User: The target is the putative monooxygenase YcnE from Bacillus: MIVLQAYIKVKPEKREEFLSEAQSLVQHSRAEEGNAQYDLFEKVGEENTFVMLEKWKDEAAMKFHNETAHFQGFVAKGKELLSAPLDVVRTELSE
The starting binder is an antibody Fv: VH: QVQLVQSGAEVKKPGSSVKVSCKASGGDFSYGIISWVRQAPGQGLEYLGYIIPFINFINYNEKFKGRVTITADKSTSTAYMELSSLRSEDTAVYYCARTEFSKDPKEPPPEVWGQGTMVTVSS VL: DVVMTQSPLSLPVTLGQPASISCRSSQSLLRSDGINMLNWFQQRPGQSPRRLIYKASNRDSGVPDRFSGSGSGTDFTLKISRVEAEDVGVYYCMQDFTTNLTFGQGTKLEIK

The predicted pose of the binder on its target:
């Protein structure tokens, strides 16, 4: 089991577009066979600072996800929506 | 218009390491895939691995896992491939290639290759 | 590892005639969403490789329409409807279905 924490800082003027795109990304990512969790959380007290909490079965599941239209389409828009580069923390769980 | 420029040719001794750079100019460095491929003299192509800089996701060819390290520096738009414990069989031209993610799923994703870096491993 | 086998390994062709290159994988490359994870590359003499076809049948940007890819599962074909002098080089199939990406051994196309 692989856990990803993707820390996301969104341009204030792009908040609504980001939330719309992220909702679509979450919906499609949860439908992937190898996905165990895909949830977006906002930091209390720090508007437009988010974390995407992701759980993937294995490396093959993440490879599949990275090749989906919903992932790549979201990434292609990221430069217009985000105020800072993504910060992704990876943790492997022994199960 | 994206271009990839790789570091110059290197001559190395067995047991040492080499680090090849791949600098992107033009386009959006973080928003795609950067792959590493090598070609021994007179031989075919062999994948080493790739990185998606936007999420810092790295995939290694299992054959090279433990000897290859792939990284990216977003601030300089440069990807790196380091190969350790070099052997004569590692003599090859090393290529980087970049595929840019498309906002329009109907568009073919653009791909560009670096010029290649000759690495010679000899005693 | 997924073994990719190309045929023929050497392909002399008369200018203006069609050419066909076969690629067979040791396992199915058909992903659960119906996409075949097979790519074709061209390497002209002295040049870096260039992707021609991705996902079995989609031409990359700037690739002439005389190039086409077909096939599914384990058997794939690259066709050139009319070979031109600039098509001389080595052609590789490559699978990205598994995390250990692998290429075929290459097909050298020459004008005879």
């Amino acid at each position: 089991m692989i856990v990803l924490q993707a820390y996301i800082k969104v341009k204030p003027e792009k908040r609504e577009e980001f939330l719309s795109e992220a909702q679509s990304l979450v919906q499609h990512s949860r439908a992937e066979e190898g996905n165990a969790q895909y949830d977006l959380f906002e930091k209390v007290g720090e508007e437009n600072t988010f974390v995407m909490l992701e759980k993937w079965k294995d490396e093959a599941a993440m490879k599949f996800h990275n090749e989906t239209a919903h992932f790549q389409g979201f990434v292609a828009k990221g430069k217009e929506l985000l105020s800072a580069p993504l910060d992704v923390v990876r943790t492997e769980l022994s199960e | 218009q994206v271009q990839l420029v790789q570091s110059g040719a290197e001559v190395k001794k067995p047991g040492s390491s080499v680090k090849v750079s791949c600098k992107a100019s033009g386009g959006d460095f973080s928003y795609g895939i950067i792959s590493w491929v090598r070609q021994a003299p007179g031989q075919g192509l062999e994948y080493l691995g790739y990185i998606i800089p936007f999420i810092n996701f790295i995939n290694y060819n299992e054959k090279f896992k433990g000897r290859v390290t792939i990284t990216a520096d977003k601030s300089t738009s440069t990807a790196y491939m380091e190969l350790s414990s070099l052997r004569s069989e590692d003599t090859a031209v090393y290529y980087c290639a970049r595929t840019e993610f498309s906002k329009d799923p109907k568009e073919p994703p653009p791909e560009v290759w670096g010029q290649g870096t000759m690495v010679t491993v000899s005693s | 590892d997924v073994v990719m086998t190309q045929s023929p390994l050497s392909l002399p062709v008369t200018l203006g005639q069609p050419a066909s290159i076969s690629c067979r994988s040791s396992q199915s490359l058909l992903r659960s969403d119906g996409i075949n994870m097979l790519n074709w590359f061209q390497q002209r003499p002295g040049q870096s490789p260039r992707r021609l076809i991705y996902k079995a049948s989609n031409r990359d940007s700037g690739v002439p329409d005389r190039f086409s890819g077909s096939g599914s599962g384990t058997d794939f074909t690259l066709k050139i409807s009319r070979v031109e002098a600039e098509d001389v080089g080595v052609y590789y199939c490559m699978q990205d279905f598994t995390t250990n990406l692998t290429f075929g051994q290459g097909t050298k196309l020459e004008i005879k």
How does it sit?

Expert: Mostly against helices. HC F54 lies on target V75, L82 and L86, with HC Y31 and HC F101 also meeting V75. Salt bridges join HC D28 to K79, HC K103 to E80, and LC R31 to E67.

HC and LC mark the heavy and light chains, each numbered sequentially; unlabelled residues are the target's. All structures and outcomes here are computed, not measured.

User: What do HC Y50N, HC F54S and HC I55T do?

Expert: HC Y50 grazes K63, HC F54 covers its hydrophobic patch, and HC I55 contacts F71 and V88. The variant ranks worse than the start. Asparagine makes no lasting contact, serine only brushes the surface, threonine keeps just V88, and the K79 salt bridge goes. Lost nonpolar packing is a plausible cause.

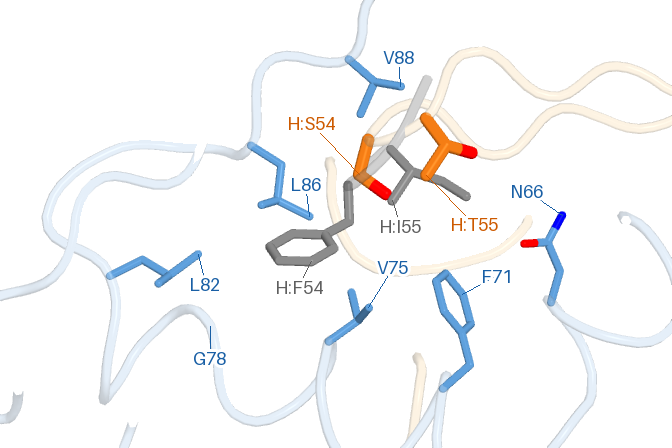
HC I55T and HC F54S near F71, V75 and L86, with old side chains gray, new ones orange and target residues blue. These views use one predicted model apiece and draw its polar contacts as dashes; the text counts only contacts that most of the models share.

User: And HC D28E, HC F54H and LC T98M?

Expert: HC D28 pairs with K79, HC F54 meets V75 and both leucines, and LC T98 skims K63. This ranks far worse. No reliable pose emerges, though histidine may be too polar for that patch.

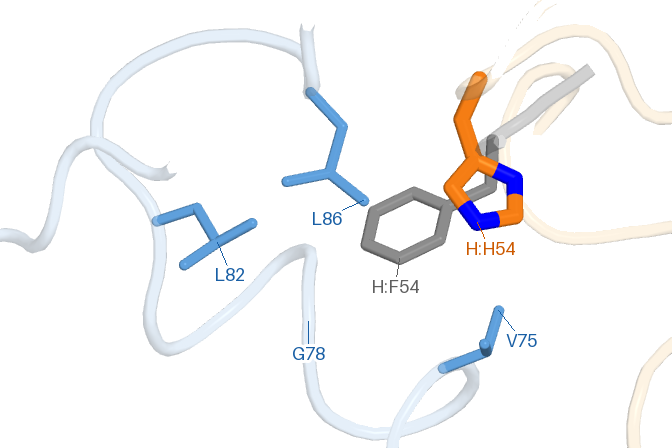
HC F54H overlaid on the earlier pose, beside V75, L82 and L86.

User: HC F101L with LC D33I?

Expert: HC F101 rests on F71, Q72 and V75, while LC D33 hardly reaches F64. By the model, binding becomes far less likely. The placement is uncertain, so contacts cannot say which change matters.

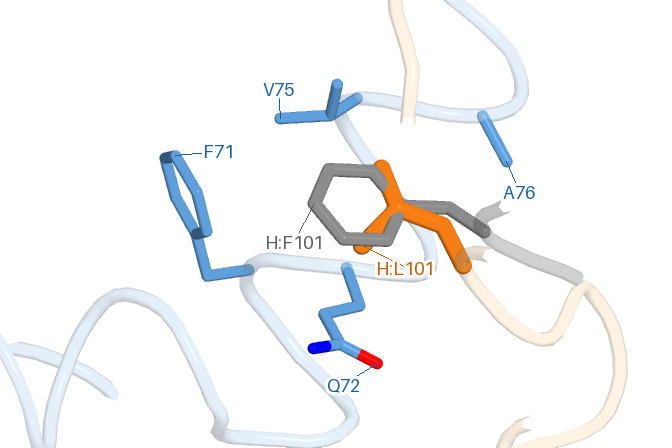
HC F101L with F71, Q72 and V75.

User: What about HC F54V, HC I55Y and LC R31G?

Expert: The heavy-chain pair spans F71, V75, L82, L86 and V88; LC R31 contacts F64 and E67. The combination underperforms in silico. In an altered pose, valine merely grazes N66, tyrosine meets N66 and F71, and glycine holds nothing steadily. Leaving the leucines probably costs packing.

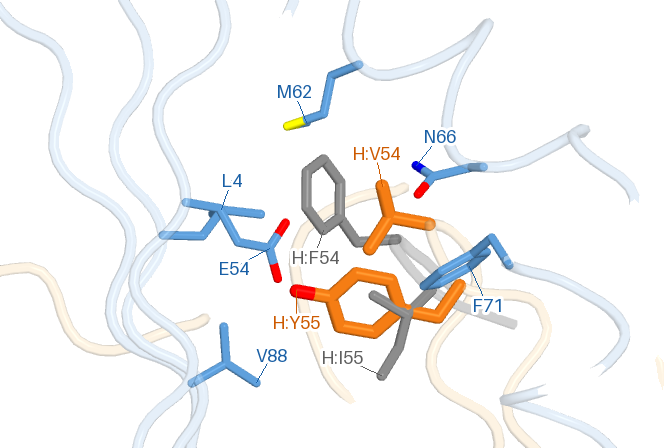
HC I55Y and HC F54V near M62, N66 and F71, with the old binder superposed on the new pose.

User: And just HC F54V and HC I55Y?

Expert: The same hydrophobic contacts are at stake, with LC R31 retained. This also ranks lower than the start. The pose shifts again, and valine leaves the patch, although tyrosine reaches N66, F71 and L86 and makes a backbone hydrogen bond with Q72. The pair is thus unfavorable even without the light-chain change.

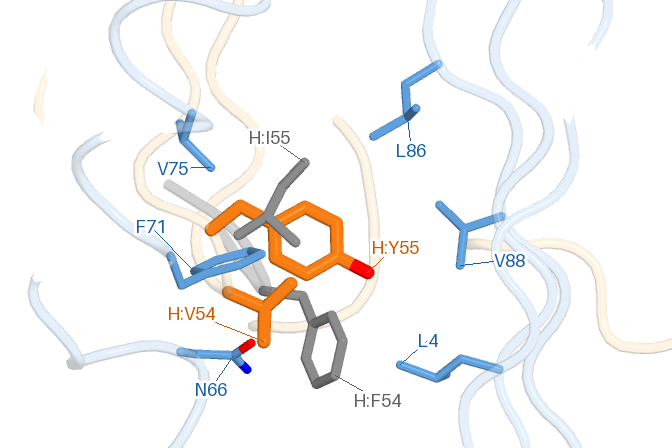
HC I55Y and HC F54V near N66, F71 and L86, with the old binder superposed on the new pose.

User: How do HC I52Y, LC M37R and LC F97E fare?

Expert: HC I52 leans on N66; LC M37 brushes E67, and LC F97 brushes K63. The set is computed to be unfavorable. Tyrosine meets F71, arginine bridges to E67, and glutamate still only skims K63. K79 switches from HC D28 to HC E100, while HC F54 loses L82 and HC I55 loses V88. The new salt bridges apparently cannot offset these losses.

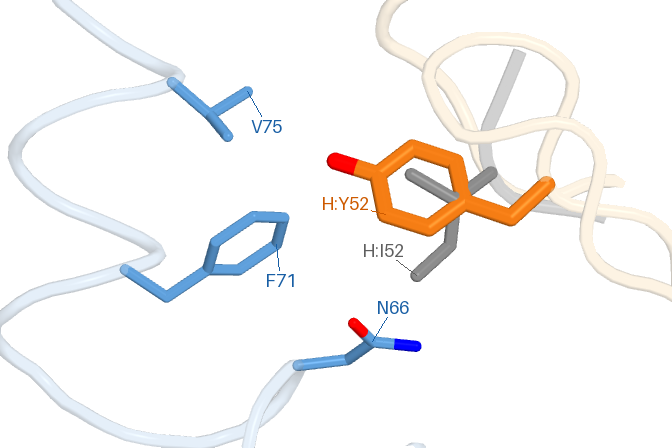
HC I52Y among N66, F71 and V75.

User: HC D28N, HC I52P and HC S102N?

Expert: HC D28 pairs with K79, HC I52 touches N66, and HC S102 lightly meets Q72, G73 and A76. This round ranks far lower, with no dependable pose. Removing the charge or distorting the loop with proline could contribute.

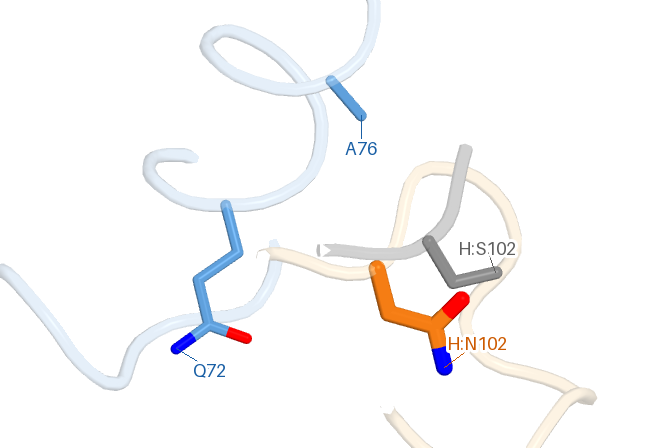
HC S102N overlaid on the earlier pose, beside Q72 and A76.

User: What happens with HC F54Y and HC F101N?

Expert: The two original rings share V75, one extending to the leucines and the other to F71 and Q72. The variant underperforms heavily in silico. It cannot be placed reliably; added polarity may suit these largely nonpolar surfaces poorly.

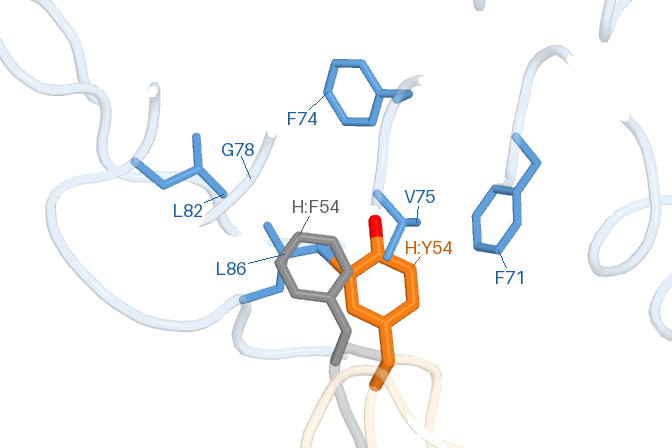
HC F54Y near V75, L82 and L86.

User: HC I52S plus LC T99E?

Expert: HC I52 sits against N66, and LC T99 against K63. The pair ranks far worse. Glutamate near lysine might seem attractive, but there is no trustworthy pose to show a salt bridge or explain the result.

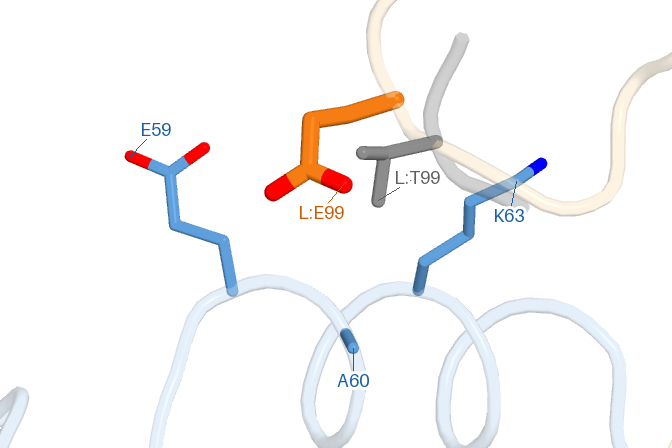
LC T99E with E59, A60 and K63.

User: And HC Y31S with HC F54H?

Expert: HC Y31 covers V75, G78 and K79, adjoining the HC F54 patch. The model finds binding much less likely. The pose is unresolved, but losing two large rings around V75 plausibly removes too much packing.

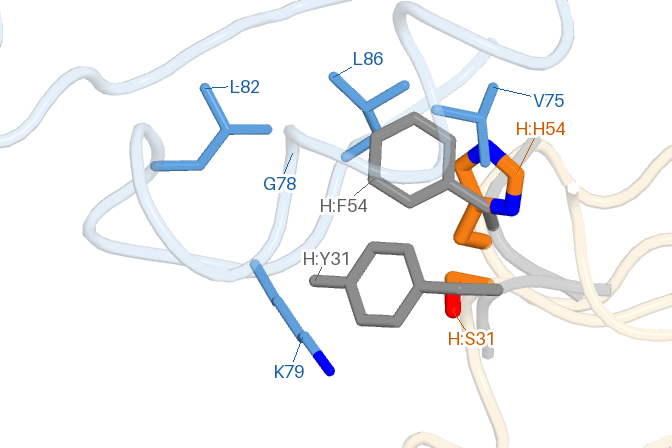
HC F54H and HC Y31S overlaid on the earlier pose, near V75, K79 and L82.

User: What of HC I52Y with LC D33I?

Expert: HC I52 contacts N66, and LC D33 grazes F64. This is computed to be strongly unfavorable, so the start remains the current lead. No firm pose explains why. Both changes appear in earlier unfavorable rounds, but neither alone.

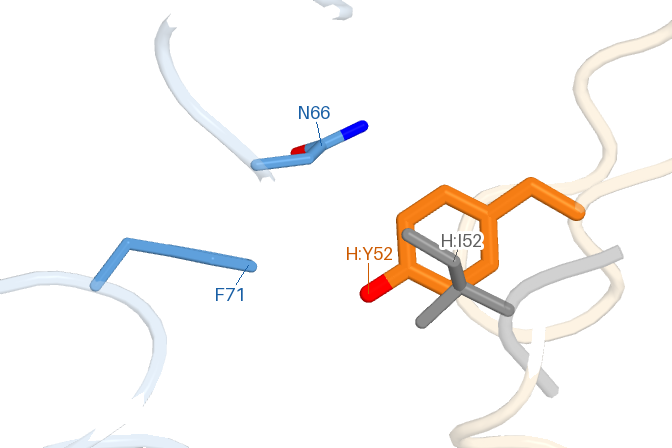
HC I52Y beside N66 and F71.

User: HC S30E, HC S102V and HC P109Q?

Expert: HC S30 and HC P109 have no stable contacts; HC S102 skims Q72, G73 and A76. The variant ranks better and becomes the current lead. Valine settles on V75 and A76, glutamate reaches P85, and glutamine has no steady partner. HC F101 adds N66 and a backbone hydrogen bond with Q72, while HC Y31 loses G78, HC I52 loses N66 and HC F54 loses L82. Valine's nonpolar fit may help, though its effect is not isolated.

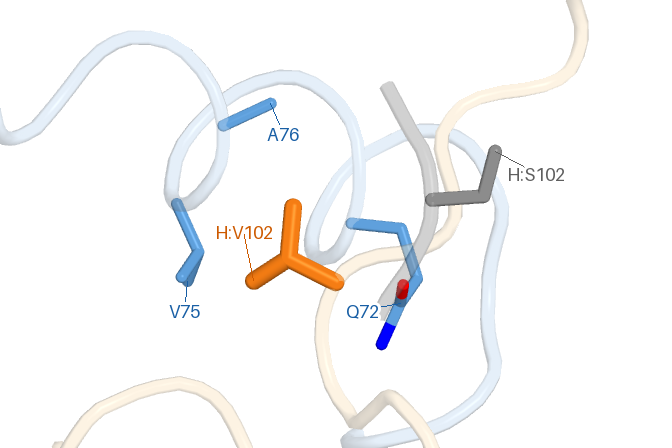
HC S102V near Q72, V75 and A76, with the old binder superposed on the new pose.

User: How about HC F57D and HC F101V?

Expert: HC F57 lies on M62; HC F101 contacts N66, F71, Q72 and V75. The pair ranks lower than the current lead. Aspartate hydrogen-bonds to N66, valine keeps V75 and the Q72 backbone bond, and LC T99 picks up K63. These probably fail to replace the rings' packing.

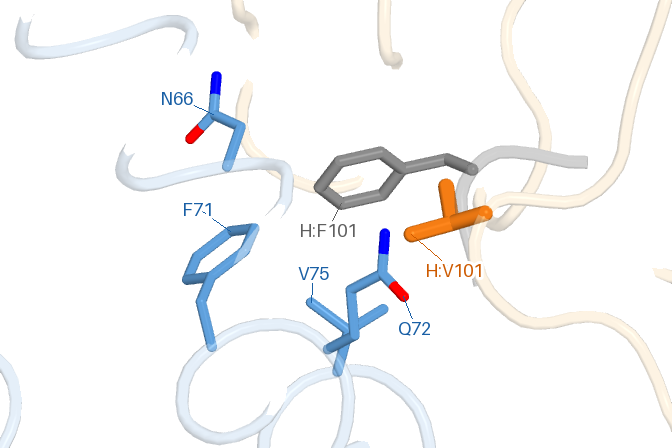
HC F101V with N66, F71, Q72 and V75.

User: HC I55T and HC P108E?

Expert: HC I55 now touches F71, and HC P108 has no persistent contact. This outperforms the current lead in silico and replaces it. Threonine keeps F71, and glutamate finds no steady partner. HC Y31 regains G78, HC I52 regains N66 and HC F54 regains L82, while HC F101 gives up N66, F71 and its backbone bond. The benefit may be indirect, through resettled loops. HC I55T also appears in the unfavorable first round, so its context evidently matters.

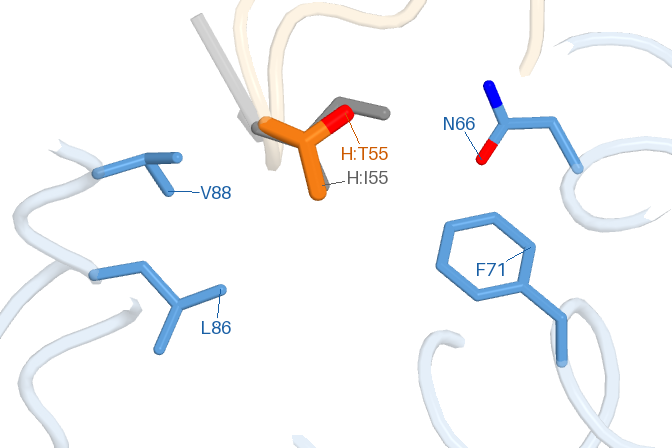
HC I55T near F71, L86 and V88.

User: And HC F57L, HC N59W and LC T98Y?

Expert: HC F57 spans M62, K63 and N66; HC N59 rests on K63, which LC T98 only brushes. The set ranks worse. Leucine moves to target L4, tryptophan keeps K63, and tyrosine still hardly reaches it. K63 gains packing from HC Y50 and a backbone hydrogen bond with LC T99, but losing phenylalanine's coverage may outweigh both.

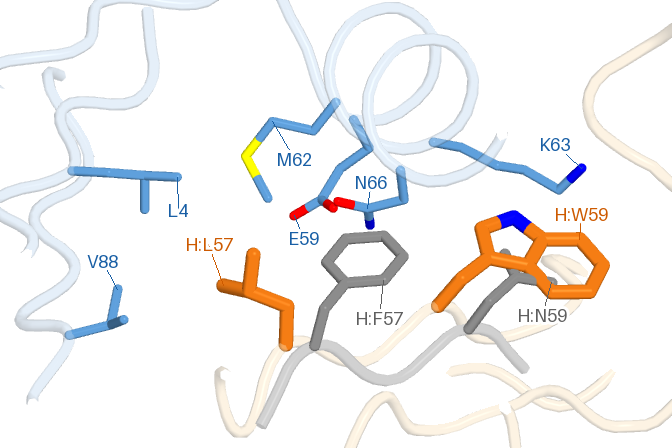
HC F57L and HC N59W near target L4, M62, K63 and N66.

User: Which design ranks highest, and what does this target want?

Expert: The best carries HC S30E, HC I55T, HC S102V, HC P108E and HC P109Q, and ranks far better than the start: VH: QVQLVQSGAEVKKPGSSVKVSCKASGGDFEYGIISWVRQAPGQGLEYLGYIIPFTNFINYNEKFKGRVTITADKSTSTAYMELSSLRSEDTAVYYCARTEFVKDPKEEQPEVWGQGTMVTVSS VL: DVVMTQSPLSLPVTLGQPASISCRSSQSLLRSDGINMLNWFQQRPGQSPRRLIYKASNRDSGVPDRFSGSGSGTDFTLKISRVEAEDVGVYYCMQDFTTNLTFGQGTKLEIK

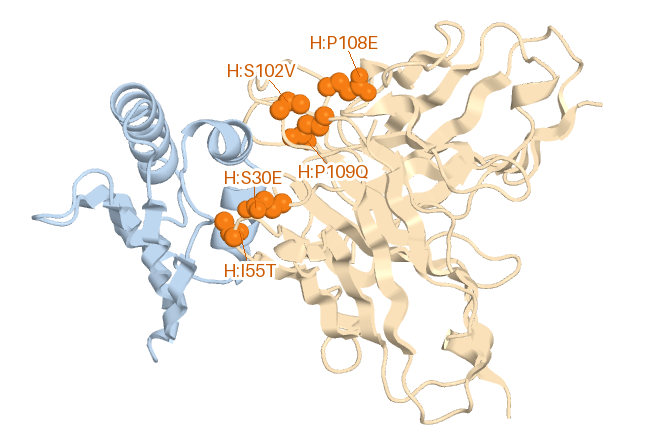
The whole final complex, with the target pale blue, the binder pale orange and side chains differing from the start as orange spheres.

Its interface is confidently modelled. The predictions favor aromatic rings around V75: HC Y31, HC F101 and HC F54, which also covers L82 and L86. They favor another ring at HC F57, across M62, K63 and N66, and aliphatic side chains at HC I52 and HC V102. Compact HC T55 suffices against F71.

Around that core, the preferred design pairs acidic HC D28 with K79 and basic HC K103 with E80, and has hydrogen bonds from HC Y50 to E67 and HC Q109 to Q72.

Because changes come in groups, individual preferences remain inferences. Still, the predictions argue against shrinking the rings, making them more polar, replacing HC I52, or trading nonpolar packing for extra polar contacts.